The target is a fungal thymidylate synthase.

Target sequence: MTVSPNTAEQAYLDLCKRIIDEGEHRPDRTGTGTKSLFAPPQLRFDLSNDTFPLLTTKKVFSKGIIHELLWFVAGSTDAKILSEKGVKIWEGNGSREFLDKLGLTHRREGDLGPVYGFQWRHFGAEYKDCDSDYTGQGFDQLQDVIKKLKTNPYDRRIIMSAWNPPDFAKMALPPCHVFCQFYVNFPTSSPDPNNPKQAKTAKPKLSCLLYQRSCDMGLGVPFNIASYALLTKMIAHVVDMDCGEFIHTLGDAHVYLDHIDALKEQFERIPKQFPKLVIKEERKNEIKSIDDFKFEDFEIVGYEPYPPIKMKMSV

Starting minibinder sequence: SKEEKRQEYETEADVFLYQLNRALDHLYDVYVASGRKDEYPSAAAEFRQYFQGKMDDDLNLPLN

Predicted complex (target, then binder):
């Protein structure tokens, strides 16, 4: 059986290379800077057949992707909940040291303010703290997406947005992945040649387009791709659809200058096939709501990446 | 295995550094907007040093 090349991962690598070769040098807070392209061609990742776009040319932190997304879905804004699960990626943003520097001196340590989960589940509610009960408050965008997919899948407004400017001053970190839109394809069924009257209808396919305003190509984008692919798979399960594509539309796509050597090492690696991500069979009939998923429900199958590549922190 | 644990720490370090860079960009914007741009380098160095002290260093994951 001939194995098709992983052209989606190659497109990511080619974009990184194009940014390095052709990008505008832009100073940043460090003076070292970045190479940047604005609105480069979008990236596309096929999610069919349980394909899961964890990059293979360096190992990606998959445990963190799953825990973080479930934490967003829960509507949580408490970094300590993630840290208790061994995922410390928000710990710094919620630290006493950082919150005080932002002038959020009244905020308890770990309280990130009205970040992604709050905006997804309680958009427009007044944020008090990460310990308050917001049940029934604000607009639940995630449930509205699911309702629209079930009742009016041709709607052109199946959108979830984290961009809420009145809340920015309350946030420990304003959003970089900002806005996503869902789209449904209705593939044509093929008749069974042995029994043409009993043609099976293929399930609709759910696609997700993410607009990300600020795209750290070396450190962040590999994680962001997988996060929204996972969100798409979770929603598809709840609405009884298959997955189509994840489409990554980029605003300021940049490479930090001190990441260039590490990326050049990565460019020498030939992309392998993406793994699969499956929901465990014994759980499929128990998961009816987007809120029913547990970390243990997911299995990543056949992930065989090249080793991690160390990236420098931009000073 | 020990190698598998080291790789897991290194993969988490990518996302950890991603978040740290976003945090520092945000801090910069706040300091510029409040007329405190000259104070940013000292504040960023303090935060970076604090953050580095909290990282698990079994794998020698330096901030650069």
């Amino acid at each position: 059986m001939t194995v098709s090349p992983n052209t989606a991962e190659q497109a990511y690598l080619d974009l990184c290379k194009r940014i390095i070769d052709e990008g505008e040098h832009r100073p940043d807070r460090t003076g070292t800077g970045t190479k940047s392209l604005f609105a480069p061609p979008q990236l596309r990742f096929d999610l069919s057949n349980d394909t899961f776009p964890l990059l293979t040319t360096k190992k990606v932190f998959s445990k963190g992707i799953i825990h973080e997304l479930l934490w967003f879905v829960a509507g949580s804004t408490d970094a300590k909940i993630l840290s208790e699960k061994g995922v410390k990626i928000w710990e710094g943003n919620g630290s006493r040291e950082f919150l005080d520097k932002l002038g959020l001196t009244h905020r308890r340590e770990g309280d990130l303010g009205p970040v992604y989960g709050f905006q997804w589940r309680h958009f427009g509610a007044e944020y008090k703290d990460c310990d308050s009960d917001y049940t029934g408050q604000g607009f639940d965008q995630l449930q509205d997406v699911i309702k629209k997919l079930k009742t009016n899948p041709y709607d052109r407004r199946i959108i979830m947005s984290a961009w809420n400017p009145p809340d920015f001053a309350k946030m420990a970190l304003p959003p970089c992945h900002v806005f996503c839109q869902f789209y449904v394809n209705f593939p044509t069924s093929s008749p069974d040649p042995n029994n043409p009257k009993q043609a099976k209808t293929a399930k609709p396919k759910l696609s997700c387009l993410l607009y990300q305003r600020s795209c750290d190509m070396g450190l962040g984008v590999p994680f962001n791709i997988a996060s929204y692919a996972l969100l798409t798979k979770m929603i598809a399960h709840v609405v009884d659809m298959d997955c189509g594509e994840f489409i990554h539309t980029l605003g300021d796509a940049h490479v930090y200058l001190d990441h260039i050597d590490a990326l050049k090492e990565q460019f020498e690696r030939i992309p392998k096939q993406f793994p699969k991500l499956v929901i465990k069979e014994e759980r499929k009939n128990e998961i009816k709501s987007i809120d029913d998923f547990k970390f243990e429900d997911f299995e990543i199958v056949g992930y065989e990446p090249y080793p991690p590549i160390k990236m420098k922190m931009s000073v | 295995s020990k190698e598998e644990k080291r790789q897991e720490y290194e993969t988490e370090a990518d996302v950890f550094l991603y978040q740290l860079n976003r945090a520092l960009d945000h801090l910069y914007d706040v300091y510029v907007a409040s007329g405190r741009k000259d104070e940013y380098p000292s504040a960023a160095a303090e935060f970076r040093q604090y953050f580095q002290g909290k990282m698990d260093d079994d794998l020698n994951l330096p901030l650069n």

Every structure and every effect on binding described here is computed, not measured.

What happens when the binder's Thr11, in its first helix, is changed to Ile? Computed binding stays about the same, so the starting design remains the baseline, the best design so far and the one each trial builds on. Both side chains rest against the target's Lys59, Phe61 and Pro308. Both also branch close to the backbone, which may explain why they are interchangeable even though Ile has no hydroxyl group.

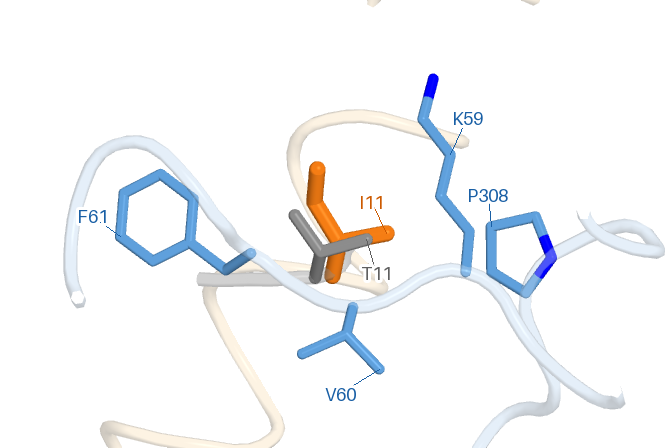
Binder Thr11 to Ile, with the old side chain in gray, the new one in orange and the target's Lys59, Val60, Phe61 and Pro308 in blue. Each close-up shows one of several predicted models, with close polar atoms joined by dashes; the text counts only contacts that most of the models share.

How does the binder respond to Arg48 to Leu, in its second helix? The mutation is predicted to be harmless but no help, and it is not kept. Arg reaches the target's Met313 and Val315, at the end of that chain, while the shorter Leu touches only Val315. The positive charge appears dispensable here.

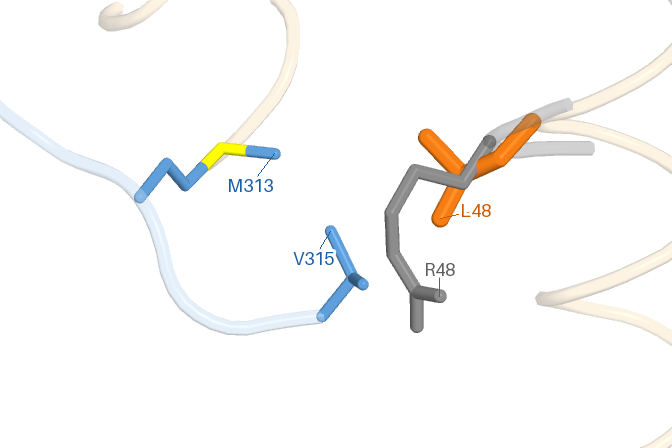
Binder Arg48 to Leu, beside the target's Met313 and Val315.

What does Phe47 to Ile do at the neighbouring binder position? The modelled interface improves, and Ile47 enters the baseline. Phe lies against the target's Gly92, Phe98 and Lys101; Ile keeps the latter two and meets Glu97 in place of Gly92. A smaller hydrophobic side chain may fit this helical patch more comfortably.

Elsewhere, the binder's Arg22 trades a hydrogen bond with target Tyr116 for one with Tyr256 and a salt bridge with Asp216. The same switch accompanies both earlier mutations without benefit, so it is unlikely to explain the gain.

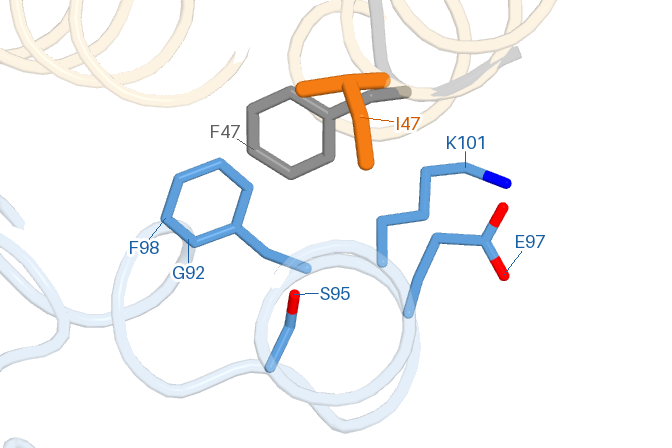
Binder Phe47 to Ile, with the target's Gly92, Glu97, Phe98 and Lys101.

What follows from Asn21 to Ser, in the binder's first helix? Computed binding drops sharply, and Asn stays. Its amide-bearing side chain sits against the target's Tyr256, and the residue hydrogen bonds to target Arg29. Ser is also polar but may be too short to serve both partners. The variant cannot be placed reliably on the target, so there are no new contacts against which to check that idea.

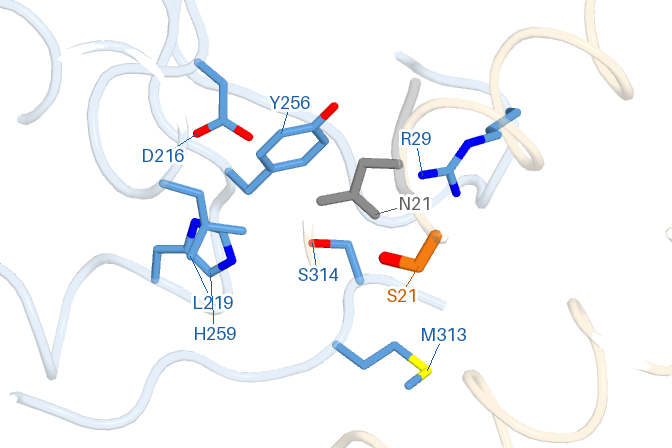
Binder Asn21 to Ser, overlaid on the baseline pose near the target's Arg29, Tyr256 and Ser314.

How does the binder fare with Arg22 to Lys, one position along? By the model it is about as likely to bind, and the baseline keeps Arg. Lys still lies along the target's Leu173 and Cys176 but gives up the links to Asp216 and Tyr256. Meanwhile, binder Tyr18 regains a hydrogen bond to target Asn224. That bond may compensate, or the hydrocarbon stem shared by Arg and Lys may matter more than the tip.

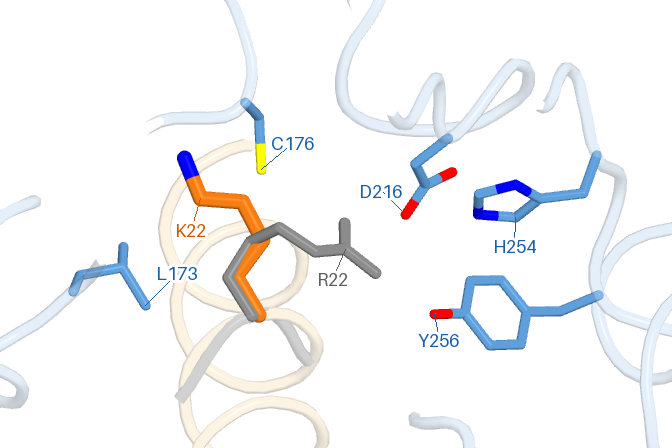
Binder Arg22 to Lys, among the target's Leu173, Cys176, Asp216 and Tyr256.

What is the effect of Tyr40 to Gln, in the binder's second helix? This mutation is predicted to be very harmful and is discarded. Tyr leans on the target's Arg29, whereas the Gln variant has no dependable bound arrangement. An aromatic ring gives arginine a broad, flat surface to lie against, which a flexible amide side chain probably cannot match.

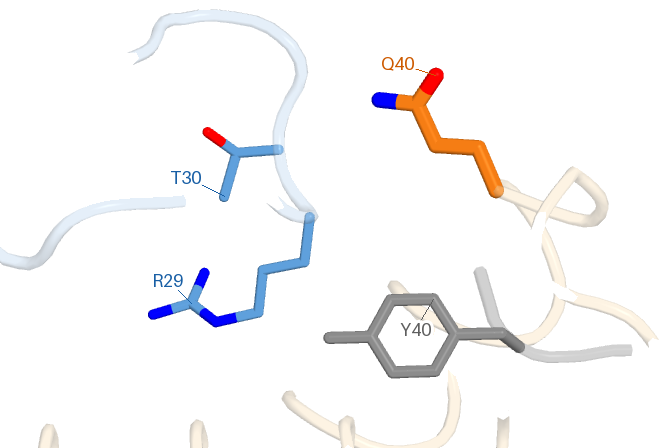
Binder Tyr40 to Gln, superimposed on the baseline pose with the target's Arg29 and Thr30.

What if the binder's first helix carries Phe16 to Met? Computed binding goes up, and Met16 joins Ile47 in the baseline. The contact moves from the target's Lys88 to its Ile89, a natural partner for a flexible, nonpolar side chain. Binder Leu17 also gains contact with target Leu219, and binder Gln19 hydrogen bonds to the backbone of target Ile89. These changes suggest that Met lets this stretch of helix settle more snugly.

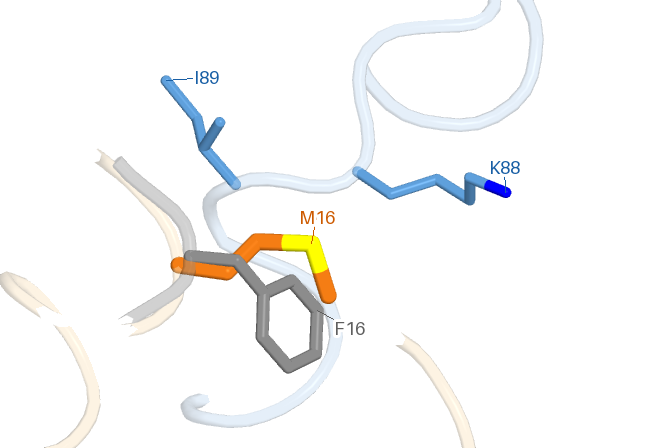
Binder Phe16 to Met, next to the target's Lys88 and Ile89.

Where does Tyr50 to Val, in the second helix, take the binder? It becomes more likely to bind, by the model, and Val50 is carried forward. Tyr touches the target's Ser95 and Glu97, and Val only Glu97. Nearby, binder Phe51 now reaches target Asn93, while binder Lys54 rests against target Glu91 without its former salt bridge. As at position 47, removing a large ring may help the helix seat itself, even at the cost of some contacts.

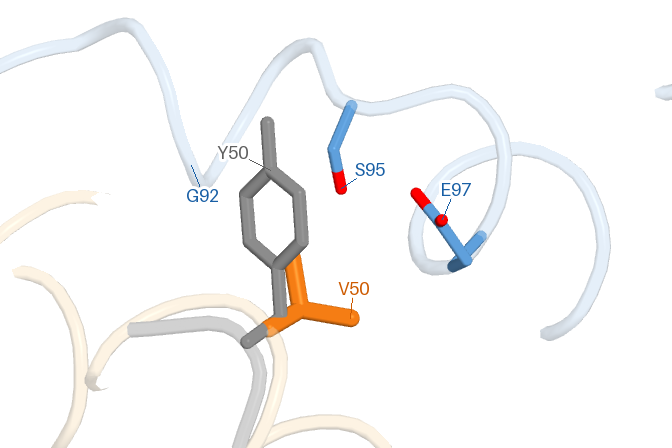
Binder Tyr50 to Val, with the target's Gly92, Ser95 and Glu97.

What comes of changing the binder's Arg48 to His? The modelled interface is about as good as before, so the baseline stands. His preserves contact with the target's Met313 and Val315 but lacks the hydrogen bond that Arg now makes to the Val315 backbone. Together with the Leu trial, this points to a position that accepts quite different chemistries.

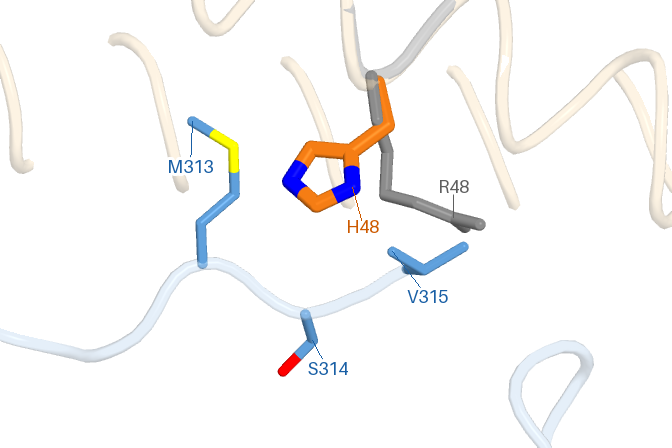
Binder Arg48 to His, alongside the target's Met313, Ser314 and Val315.

How does Asp14 to Phe play out in the binder's first helix? Computed binding is essentially unchanged, and Asp is retained. Asp forms a salt bridge with the target's Lys58 and touches Leu219. Phe loses the bridge, keeps Leu219 and adds the target's Ile309 and Met311. The new hydrophobic contact plausibly offsets the lost charge pair.

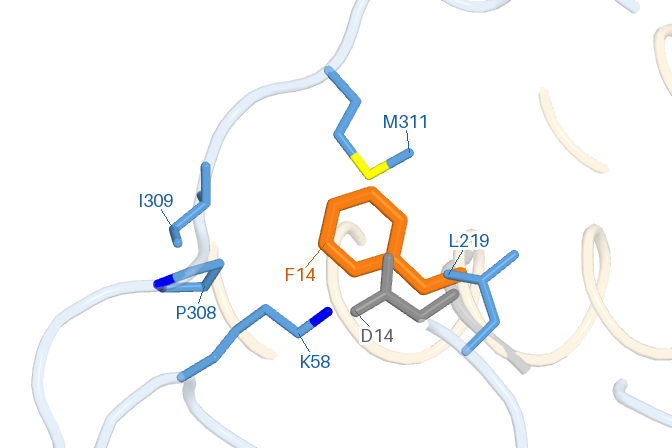
Binder Asp14 to Phe, among the target's Lys58, Leu219, Ile309 and Met311.

What does Phe51 to Asn do in the binder's second helix? The design becomes far less likely to bind, by the model, and Phe stays. The ring covers the target's Gly92 and Asn93; with Asn in its place, no trustworthy complex emerges. Glycine leaves its backbone exposed to a flat ring, and a small polar side chain probably cannot supply the same cover.

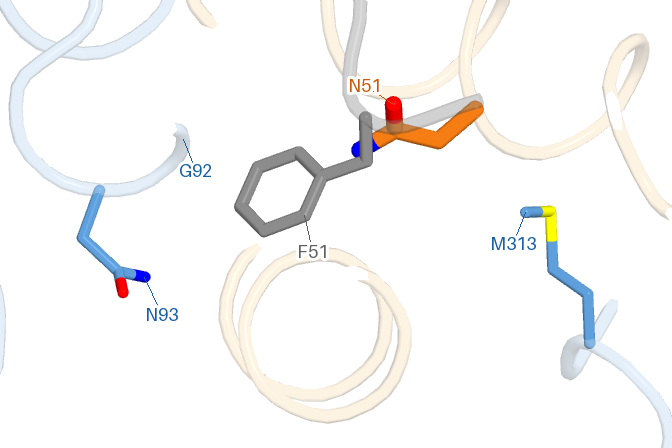
Binder Phe51 to Asn, laid onto the baseline pose by the target's Gly92, Asn93 and Met313.

What happens with Glu46 to Asp, in the same binder helix? The mutation is predicted to be neutral and is not adopted. Either acid touches the target's Lys101 and forms a salt bridge with it. Lysine's long, flexible side chain can presumably accommodate the shorter partner.

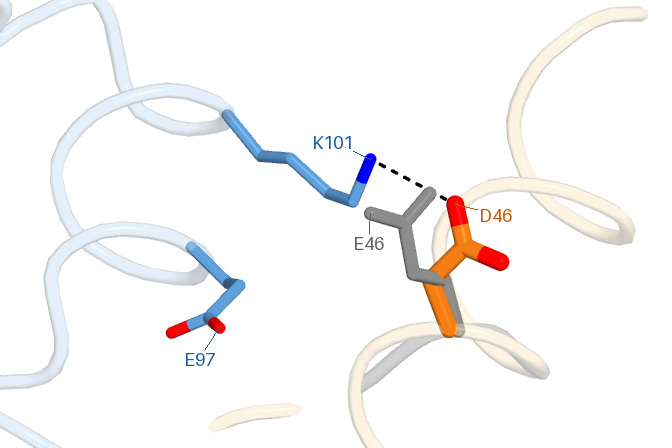
Binder Glu46 to Asp, near the target's Glu97 and Lys101.

How does the binder respond to Glu12 to Tyr, in its first helix? The modelled interface deteriorates, and the baseline keeps Glu. Glu lies against the target's Phe61 and Ile89 and hydrogen bonds to the backbone of Lys88. Tyr touches all three but loses the bond. Binder Glu8 also loses its salt bridge with target Lys63, so the bulky, rigid ring may be unsettling its surroundings.

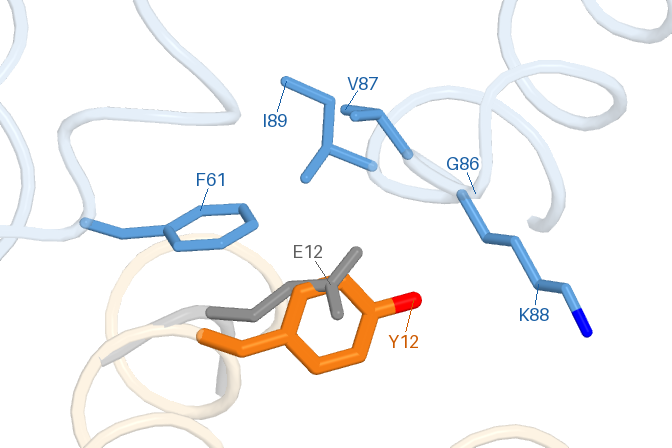
Binder Glu12 to Tyr, with the target's Phe61, Lys88 and Ile89.

What about Leu24 to Tyr, further along that binder helix? Computed binding falls steeply, and the mutation is dropped. Leu sits against the target's Arg29, while Tyr finds no lasting partner. The binder shifts on the target, its Asn21 loses the hydrogen bond to target Arg29, and its Gln19 parts from target Trp90 and Asn93. A likely reading is that Tyr does not fit the space Leu occupies.

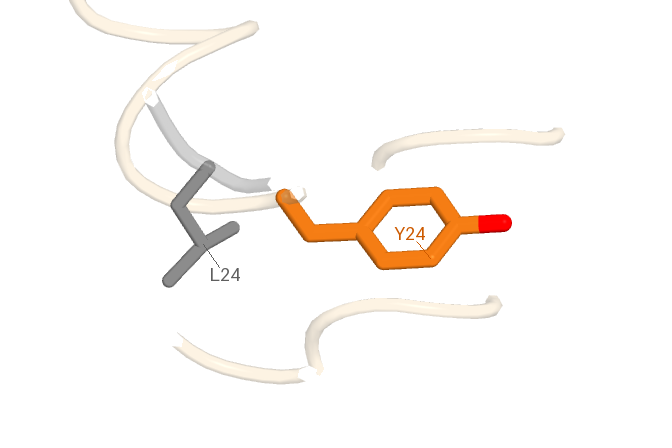
Binder Leu24 to Tyr, with the old binder laid onto the new pose and no target residue near enough to draw.

What results from Leu17 to Met, also in the binder's first helix? The modelled interface neither improves nor deteriorates appreciably, and Leu remains. Both residues nestle against the target's Leu219, Met311 and Met313. This nonpolar patch seems content with either medium-sized hydrophobic side chain.

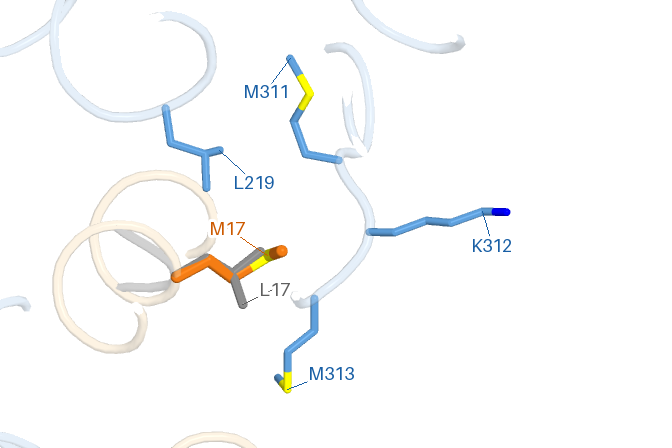
Binder Leu17 to Met, beside the target's Leu219, Met311 and Met313.

What if the binder's Glu12 is changed to Met? Computed binding holds roughly level, and the baseline is unchanged. Met keeps contact with the target's Phe61 and touches Val87 and Lys88, giving up Ile89 and the hydrogen bond to the Lys88 backbone. That bond therefore seems replaceable, which makes ring shape or bulk the likelier reason for the result with Tyr.

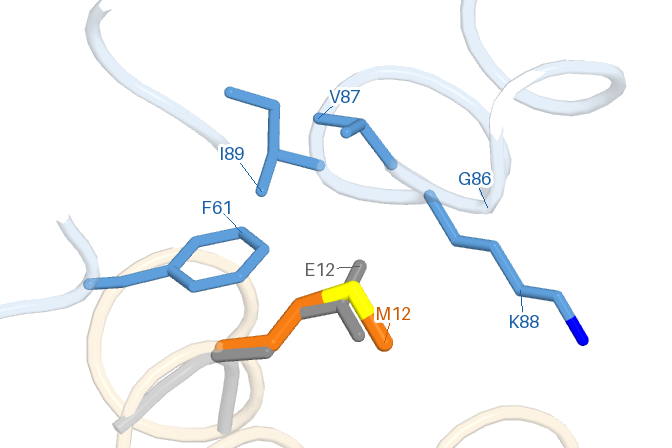
Binder Glu12 to Met, with the target's Phe61, Val87, Lys88 and Ile89.

The best design of the series combines Phe16 to Met, Phe47 to Ile and Tyr50 to Val. By the model it is far more likely to bind than the starting design, and its interface is predicted with confidence.

Final sequence: SKEEKRQEYETEADVMLYQLNRALDHLYDVYVASGRKDEYPSAAAEIRQVFQGKMDDDLNLPLN

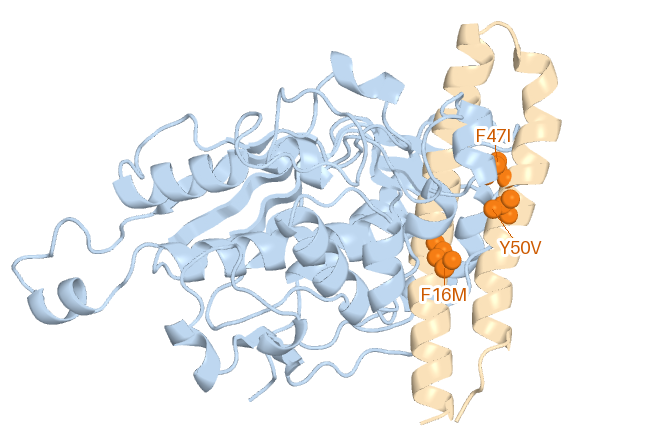
The whole final complex, with the target in pale blue, the binder in pale orange and the binder's Met16, Ile47 and Val50 side chains as orange spheres.

Against this target, the predictions favor a binder that surrounds the target's Arg29 with an amide at binder position 21, a leucine-sized aliphatic side chain at 24 and an aromatic ring at 40. They also favor keeping the binder's Phe51 over target Gly92 and Asn93. These positions appear to carry the interface, although each is probed with only one substitute. Elsewhere, slimmer hydrophobic residues do better than rings: binder Met16 against target Ile89, and binder Ile47 and Val50 against the target helix bearing Glu97.

The predictions leave more freedom at other binder positions, accepting Thr or Ile at 11, Glu or Met at 12, Asp or Phe at 14, Leu or Met at 17, Arg or Lys at 22, either acid at 46 and varied residues at 48. They argue against shortening Asn21 to Ser, replacing the rings at 40 and 51 with polar amides, or putting Tyr at 12 or, especially, at 24.